Client: The target is a DUF1883 domain-containing protein from Serratia marcescens: MSHIHSREYMESGSVVSVQCSHQINVLLLDDSNYSAYKSGRSARYYGGFYTRFPVRIGVPHSGYWNVVLALPPGHRANIRYSINVIN

The starting nanobody is: EVQLVESGGRLVRTGGSLRLSCAASGRTSSLMYMGWFRQAPGKEREVVAAIEWNDGSAWHADFVKGRFTISRDNAKNTVYLQMNSLKPEDTAVYYCAATEGYVYMEQDVDYWGQGTQVTVSS

This is the structural model for those sequences.
């Protein structure tokens, strides 16, 4: 599946803020779960499908986190987006 | 509730073809996606293909692209997986799956079939 991906170190208690021009899946995953996600395997994530923005997801613990913006399967669109981590 | 019944799994030789079927019954109007996962021995279940229930938009995992094709029979509430050019690594239990939401991953599947065994021999 094609998706937008951003990986950053984030501190516990930070908030991932996502703006997007289109309804979309917004997921936050640690490294091992992002690897599983890319491979089509079971993955744990925070977030889900959103129709309204900004989306805010709390970072549960310090470490590298992966933010994924993904259109549902079979859908394609040009989207405008931003991903910011607010400390 | 929705009930899913798979059929068509069997033993085939490398290079062979097979078509799996999954019939859905019950409150199918609530579905967003229907499709297939598979689980090989000792491995975690993985996404194979999905089709959007209402408009028929199809998606296939990269590892099966060009070999497998998901399709739908509108009249029969049935989804098919045509599997061509089969390889030993395609050996797995294939599960029909359906979701009411837009995230199509194992943890988000609302309804599972019982699974059908596909075995590909050398």
């Amino acid at each position: 599946m094609s998706h937008i991906h951003s990986r950053e170190y984030m501190e516990s208690g930070s908030v991932v803020s996502v703006q997007c021009s289109h309804q979309i899946n917004v997921l936050l995953l640690d490294d091992s779960n992002y690897s599983a996600y890319k491979s089509g395997r079971s993955a744990r994530y925070y977030g889900g499908f959103y129709t309204r923005f900004p989306v805010r997801i709390g970072v549960p613990h310090s470490g590298y986190w992966n933010v994924v913006l993904a259109l549902p399967p079979g859908h394609r669109a040009n989207i405008r987006y931003s991903i910011n981590v607010i400390n | 509730e929705v009930q899913l019944v798979e059929s068509g799994g069997r033993l085939v030789r490398t290079g062979g073809s097979l078509r799996l079927s999954c019939a859905a019954s019950g409150r199918t109007s609530s579905l967003m996606y229907m499709g297939w996962f598979r689980q090989a021995p000792g491995k975690e279940r993985e996404v194979v293909a999905a089709i959007e229930w209402n408009d028929g938009s199809a998606w296939h995992a990269d590892f099966v692209k060009g070999r497998f094709t998901i399709s739908r029979d509108n009249a029969k509430n049935t989804v098919y997986l045509q599997m061509n050019s089969l390889k030993p690594e395609d050996t797995a239990v294939y599960y029909c799956a359906a979701t009411e939401g837009y995230v199509y991953m194992e943890q988000d599947v609302d309804y599972w079939g019982q699974g059908t065994q596909v075995t590909v021999s050398s």

Where is the site?

Consultant: On the target, it spans helix residues Tyr37 and Ser39, strand residues Asn25, Leu27, Gly48 and Phe49, and loop residues Met1, Gly40 to Ala43, Tyr45 and Pro72 to His75. Numbering is sequential along each chain, with no antibody scheme. All structures and binding effects here are computed rather than measured.

Client: What does the binder's glutamate 52 to threonine do, in CDR2?

Consultant: The starting design has no reliable placement on the target, so Glu52's contacts are unknown. The replacement underperforms in silico, and its placement is also uncertain.

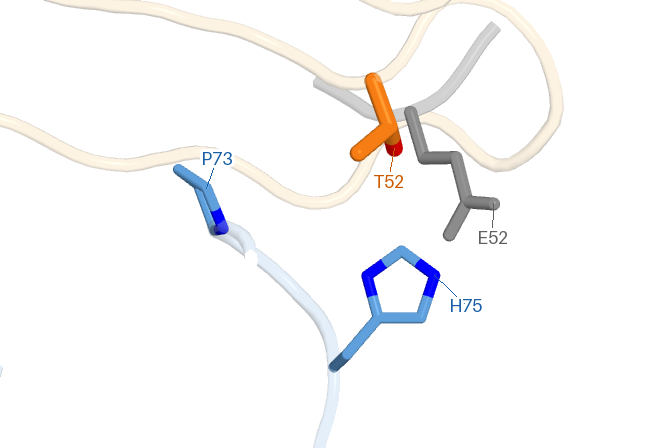
Glutamate 52 to threonine, with the old side chain gray, the new one orange, and target Pro73 and His75 blue. Dashes in these pictures mark polar contacts in a single prediction; only those that persist from model to model count as bonds in the text.

Client: And valine 103 to isoleucine, in CDR3?

Consultant: Computed binding goes down. Extra bulk may be unwelcome, but no trustworthy pose confirms that.

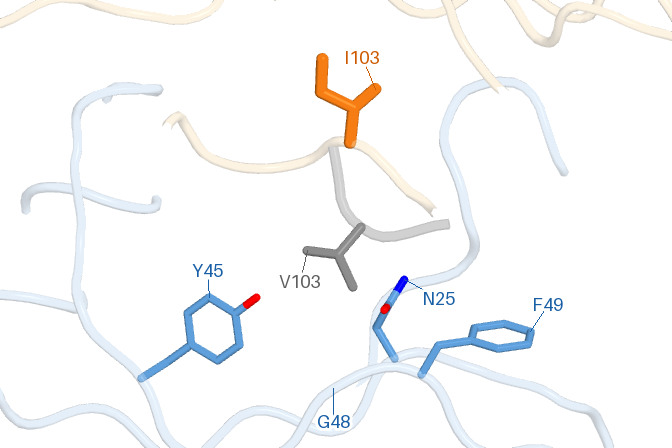
Valine 103 to isoleucine, with target Asn25, Tyr45, Gly48 and Phe49.

Client: Next door, tyrosine 102 to isoleucine?

Consultant: Trading the ring for a branched chain is predicted to be damaging, with the docking still unresolved.

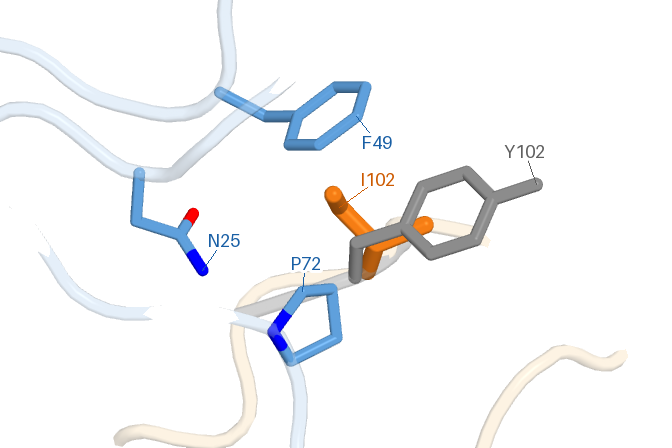
Tyrosine 102 to isoleucine, with target Asn25, Phe49 and Pro72.

Client: What about serine 57 to aspartate, adding a charge to CDR2?

Consultant: It underperforms the start in silico, with no dependable contacts to say why.

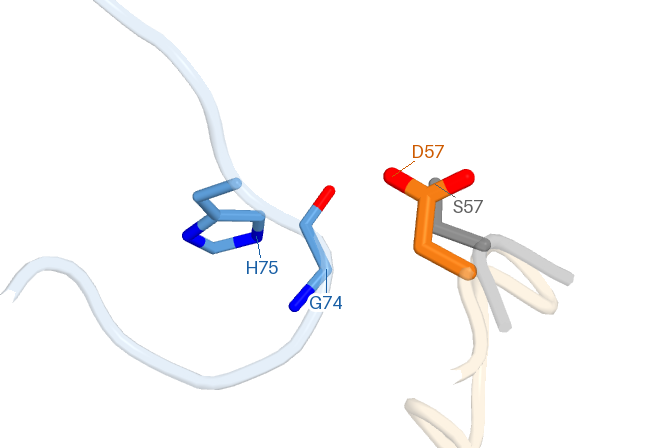
Serine 57 to aspartate, with target Gly74 and His75.

Client: Tryptophan 59 to leucine, in the same loop?

Consultant: Computed binding falls. Lost aromatic surface could matter, though the pose remains doubtful.

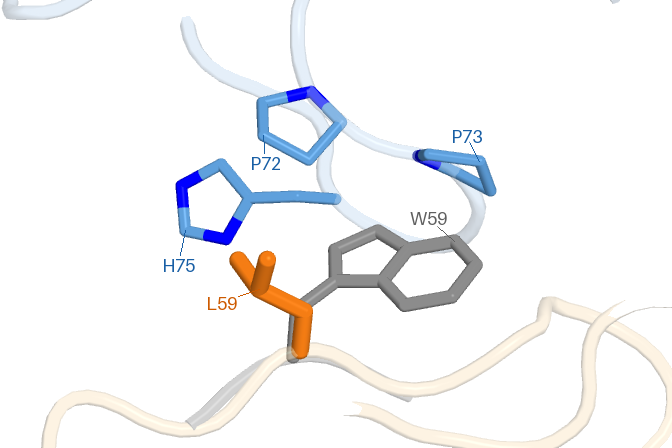
Tryptophan 59 to leucine, the old binder laid onto the new pose, with target Pro72, Pro73 and His75.

Client: In CDR1, tyrosine 33 to aspartate?

Consultant: The small acid is predicted to be damaging, and the binder's position stays unsettled.

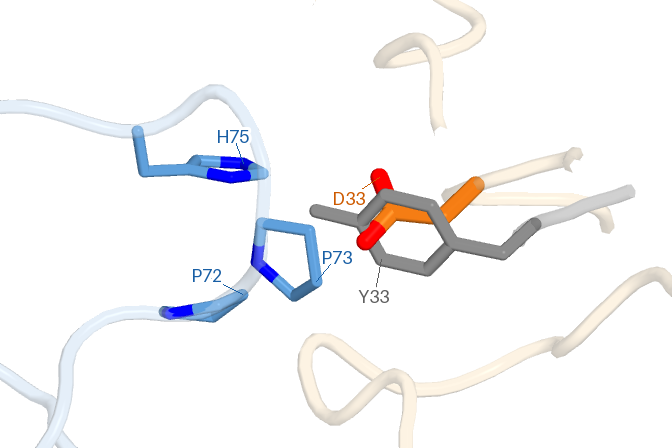
Tyrosine 33 to aspartate, with target Pro72, Pro73 and His75.

Client: And tyrosine 33 to valine?

Consultant: That underperforms in silico too. Neither variant docks convincingly, but together they suggest that a smaller residue, charged or hydrophobic, cannot stand in for this ring.

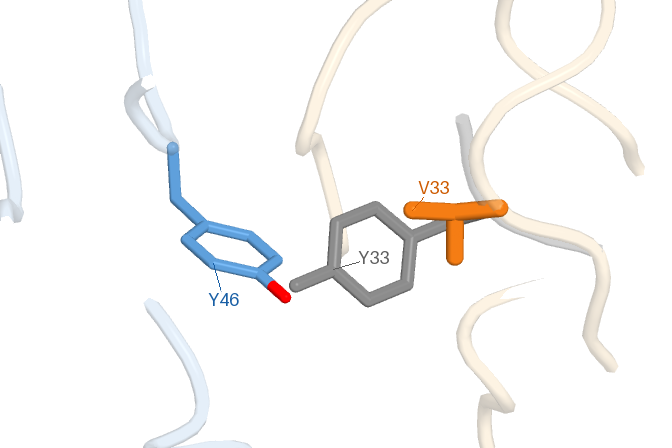
Tyrosine 33 to valine, the old binder laid onto the new pose, with target Tyr46.

Client: How does tyrosine 102 to phenylalanine fare?

Consultant: Removing just the hydroxyl lowers computed binding, without a credible pose to explain it. The start remains the running best.

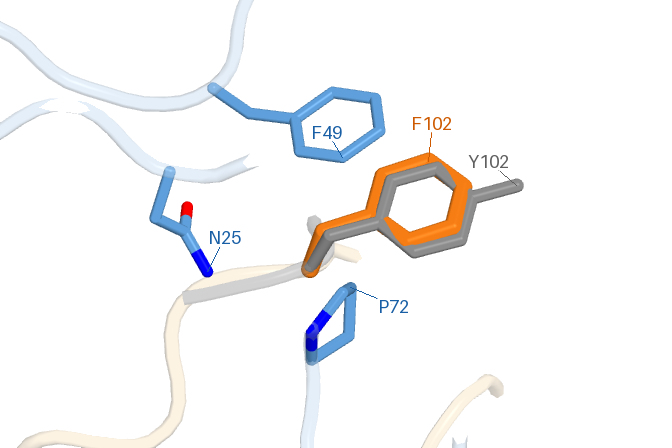
Tyrosine 102 to phenylalanine, with target Asn25, Phe49 and Pro72.

Client: What about glutamate 52 to aspartate?

Consultant: It far outperforms the start in silico and becomes the running best. The binder now has a well-defined pose, with Asp52 resting against target His75 and hydrogen-bonding to it. Since threonine does not help, shortness alone seems insufficient: the likely advantage is a carboxylate held one carbon closer to the backbone.

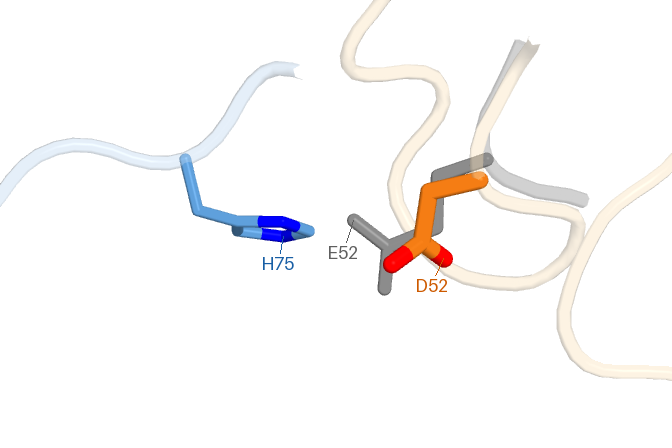
Glutamate 52 to aspartate, with target His75.

Client: Keeping Asp52, what does glutamate 106 to proline do in CDR3?

Consultant: Glu106 only grazes target Ser42. The replacement is predicted to be highly advantageous, giving a new running best. Pro106 sits against target Arg41 and Ser42. Binder Met105 shifts from target Tyr45 to Gly40, while binder Gln107 gains contact with target Ser42 and Ala43. Proline restricts the backbone, so it may hold CDR3 in a shape that matches this target loop.

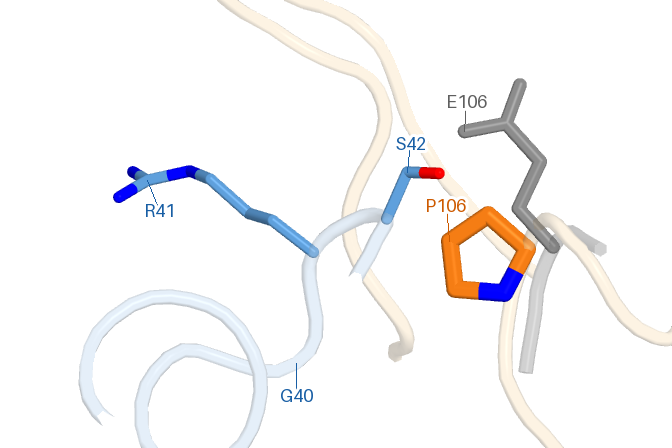
Glutamate 106 to proline, with target Gly40, Arg41 and Ser42.

Client: With Asp52 and Pro106 carried forward, alanine 50 to isoleucine in CDR2?

Consultant: Ala50 lightly brushes target Pro73. Computed binding drops sharply. Ile50 does pack against Pro73, but binder Ser57, Val103 and Met105 lose their contacts with target His75, Gly48 and Gly40, respectively. The added bulk probably nudges the surrounding interface apart.

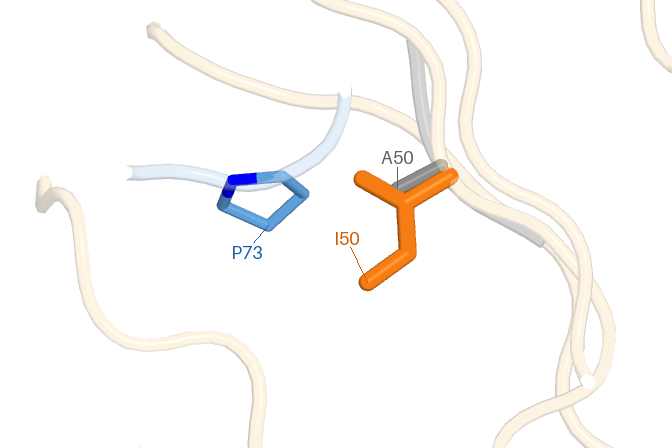
Alanine 50 to isoleucine, with target Pro73.

Client: Aspartate 108 to arginine, in CDR3?

Consultant: Asp108 lies against target Tyr45 and hydrogen-bonds to it. This trial greatly underperforms the running best in silico. Arg108 hardly meets Tyr45, binder Gln107 loses that ring too, and binder Met105 moves from target Gly40 back to Tyr45. A carboxylate can accept a hydrogen bond from tyrosine's hydroxyl and arginine's side chain cannot, which may explain the loss.

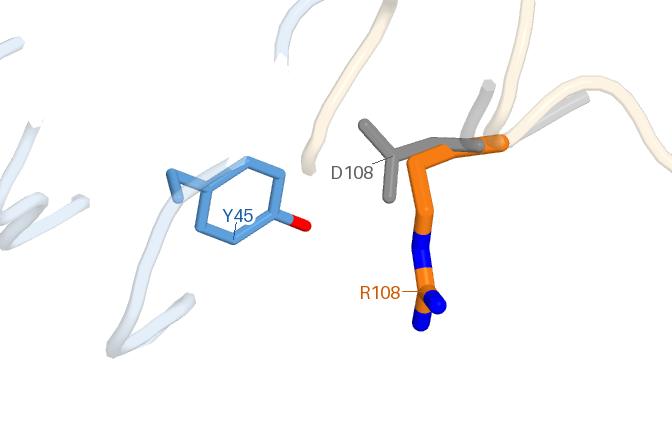
Aspartate 108 to arginine, with target Tyr45.

Client: Staying in CDR3, tyrosine 104 to glutamine?

Consultant: Tyr104 leans on target Pro73. The replacement is predicted to be severely damaging, and no reliable pose remains. Aromatic rings pack well against proline, and a flexible amide is probably a poor substitute.

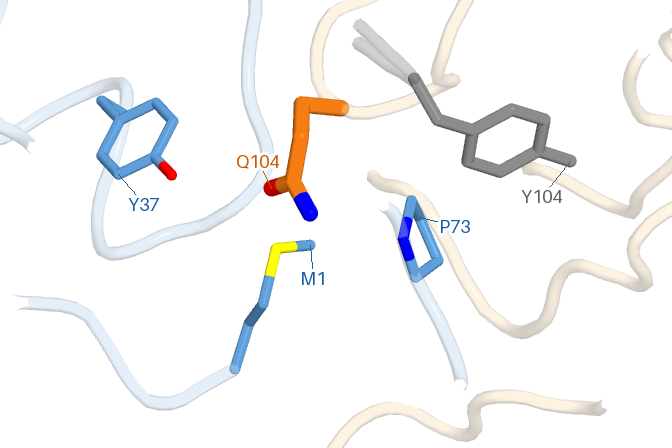
Tyrosine 104 to glutamine, the variant laid onto the earlier design's pose, with target Met1, Tyr37 and Pro73.

Client: And valine 103 to tyrosine?

Consultant: Val103 sits among target Asn25, Tyr45 and Gly48. Computed binding goes down steeply, and the placement becomes uncertain. Isoleucine also underperforms here, on the starting design, so the space may have little room for anything beyond valine.

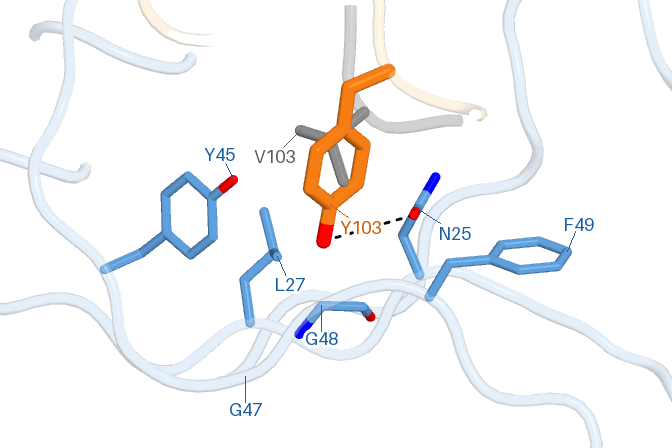
Valine 103 to tyrosine, with target Asn25, Leu27, Tyr45 and Gly47 to Phe49.

Client: What happens with glutamine 107 to valine?

Consultant: Gln107 runs along target Ser42, Ala43 and Tyr45, hydrogen-bonding to Ala43's backbone. The variant underperforms in silico by a wide margin. Val107 merely skims Ser42 and Ala43, presumably because it lacks both the reach and the amide.

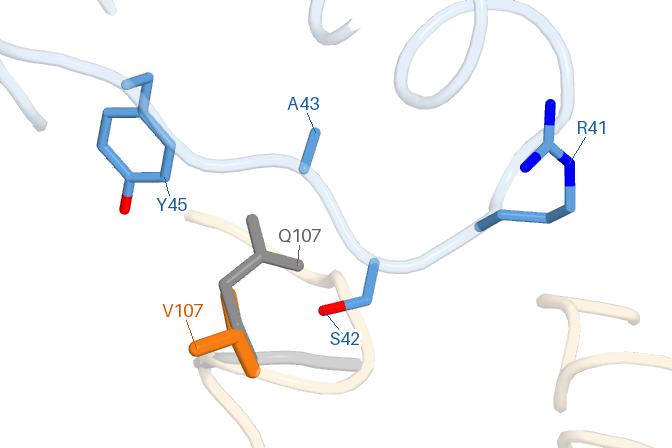
Glutamine 107 to valine, with target Arg41, Ser42, Ala43 and Tyr45.

Client: Methionine 105 to glycine?

Consultant: Met105 touches target Tyr37 and Gly40. This is predicted to be very damaging. Gly105 keeps no consistent target contact, and binder Gln107 loses its packing against target Ser42. Removing the side chain probably leaves a gap and may loosen CDR3.

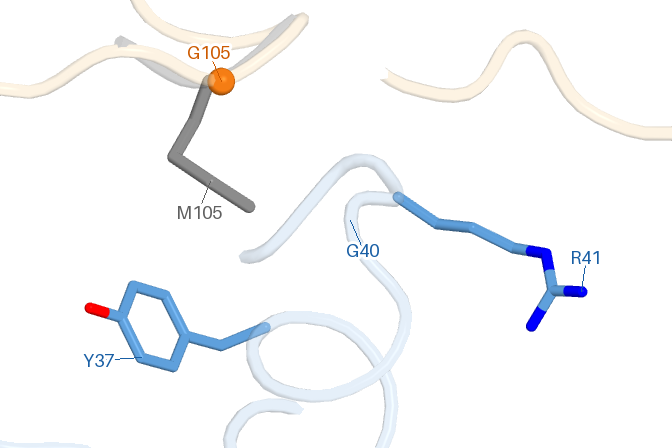
Methionine 105 to glycine, with target Tyr37, Gly40 and Arg41.

Client: And tyrosine 102 to phenylalanine, now alongside Asp52 and Pro106?

Consultant: Tyr102 packs against target Phe49 and Pro72, and its backbone hydrogen-bonds to target Asn25. Computed binding goes down, as it does on the starting design. Phe102 keeps all those contacts, so they do not explain the preference for the hydroxyl.

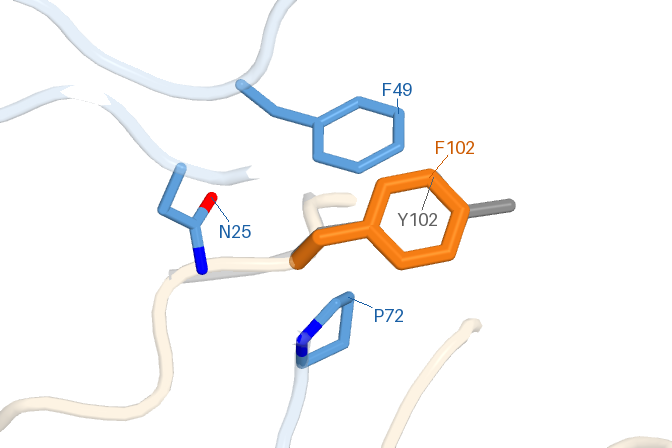
Tyrosine 102 to phenylalanine, with target Asn25, Phe49 and Pro72.

Client: Which design ranks highest overall?

Consultant: The one combining glutamate 52 to aspartate with glutamate 106 to proline. It far outperforms the start in silico and has a confidently predicted interface: EVQLVESGGRLVRTGGSLRLSCAASGRTSSLMYMGWFRQAPGKEREVVAAIDWNDGSAWHADFVKGRFTISRDNAKNTVYLQMNSLKPEDTAVYYCAATEGYVYMPQDVDYWGQGTQVTVSS

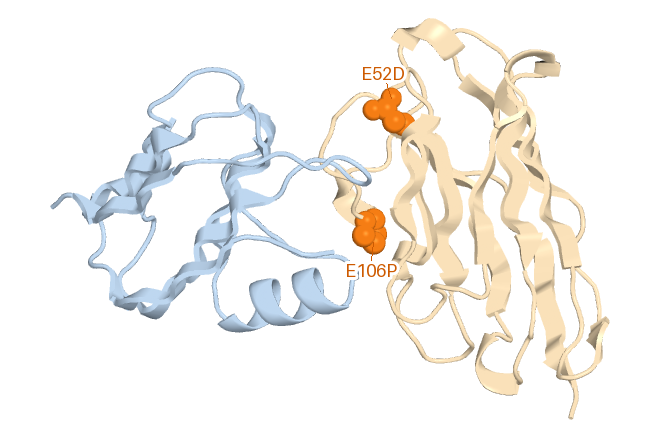
The whole final complex, target pale blue and binder pale orange, with side chains that differ from the start as orange spheres.

Client: So what does this target want from a binder?

Consultant: Around the target's Pro72 and Pro73, the predictions favor aromatic rings: binder Tyr33, Trp59, Tyr104 and Tyr102, the last with its hydroxyl intact. Target His75 makes hydrogen bonds with binder Tyr33 and the short acid Asp52, while the small Ser57 packs alongside.

Along the target's stretch from Tyr37 to Tyr45, they favor a long hydrophobic chain at binder position 105, proline at 106, an amide reaching the target backbone at 107, and a hydrogen-bond acceptor for Tyr45 at 108. The binder's framework also takes part, with Glu44 against target Arg41 and Val47 making a backbone hydrogen bond to target Gly40, though no trial tests either.

They disfavor extra bulk at binder positions 50 and 103, loss of the aromatic rings, shortening at 105 or 107, aspartate at 57 and arginine at 108. As Ile50 suggests, a closer contact in one place is worth little if it costs contacts across the rest of the interface.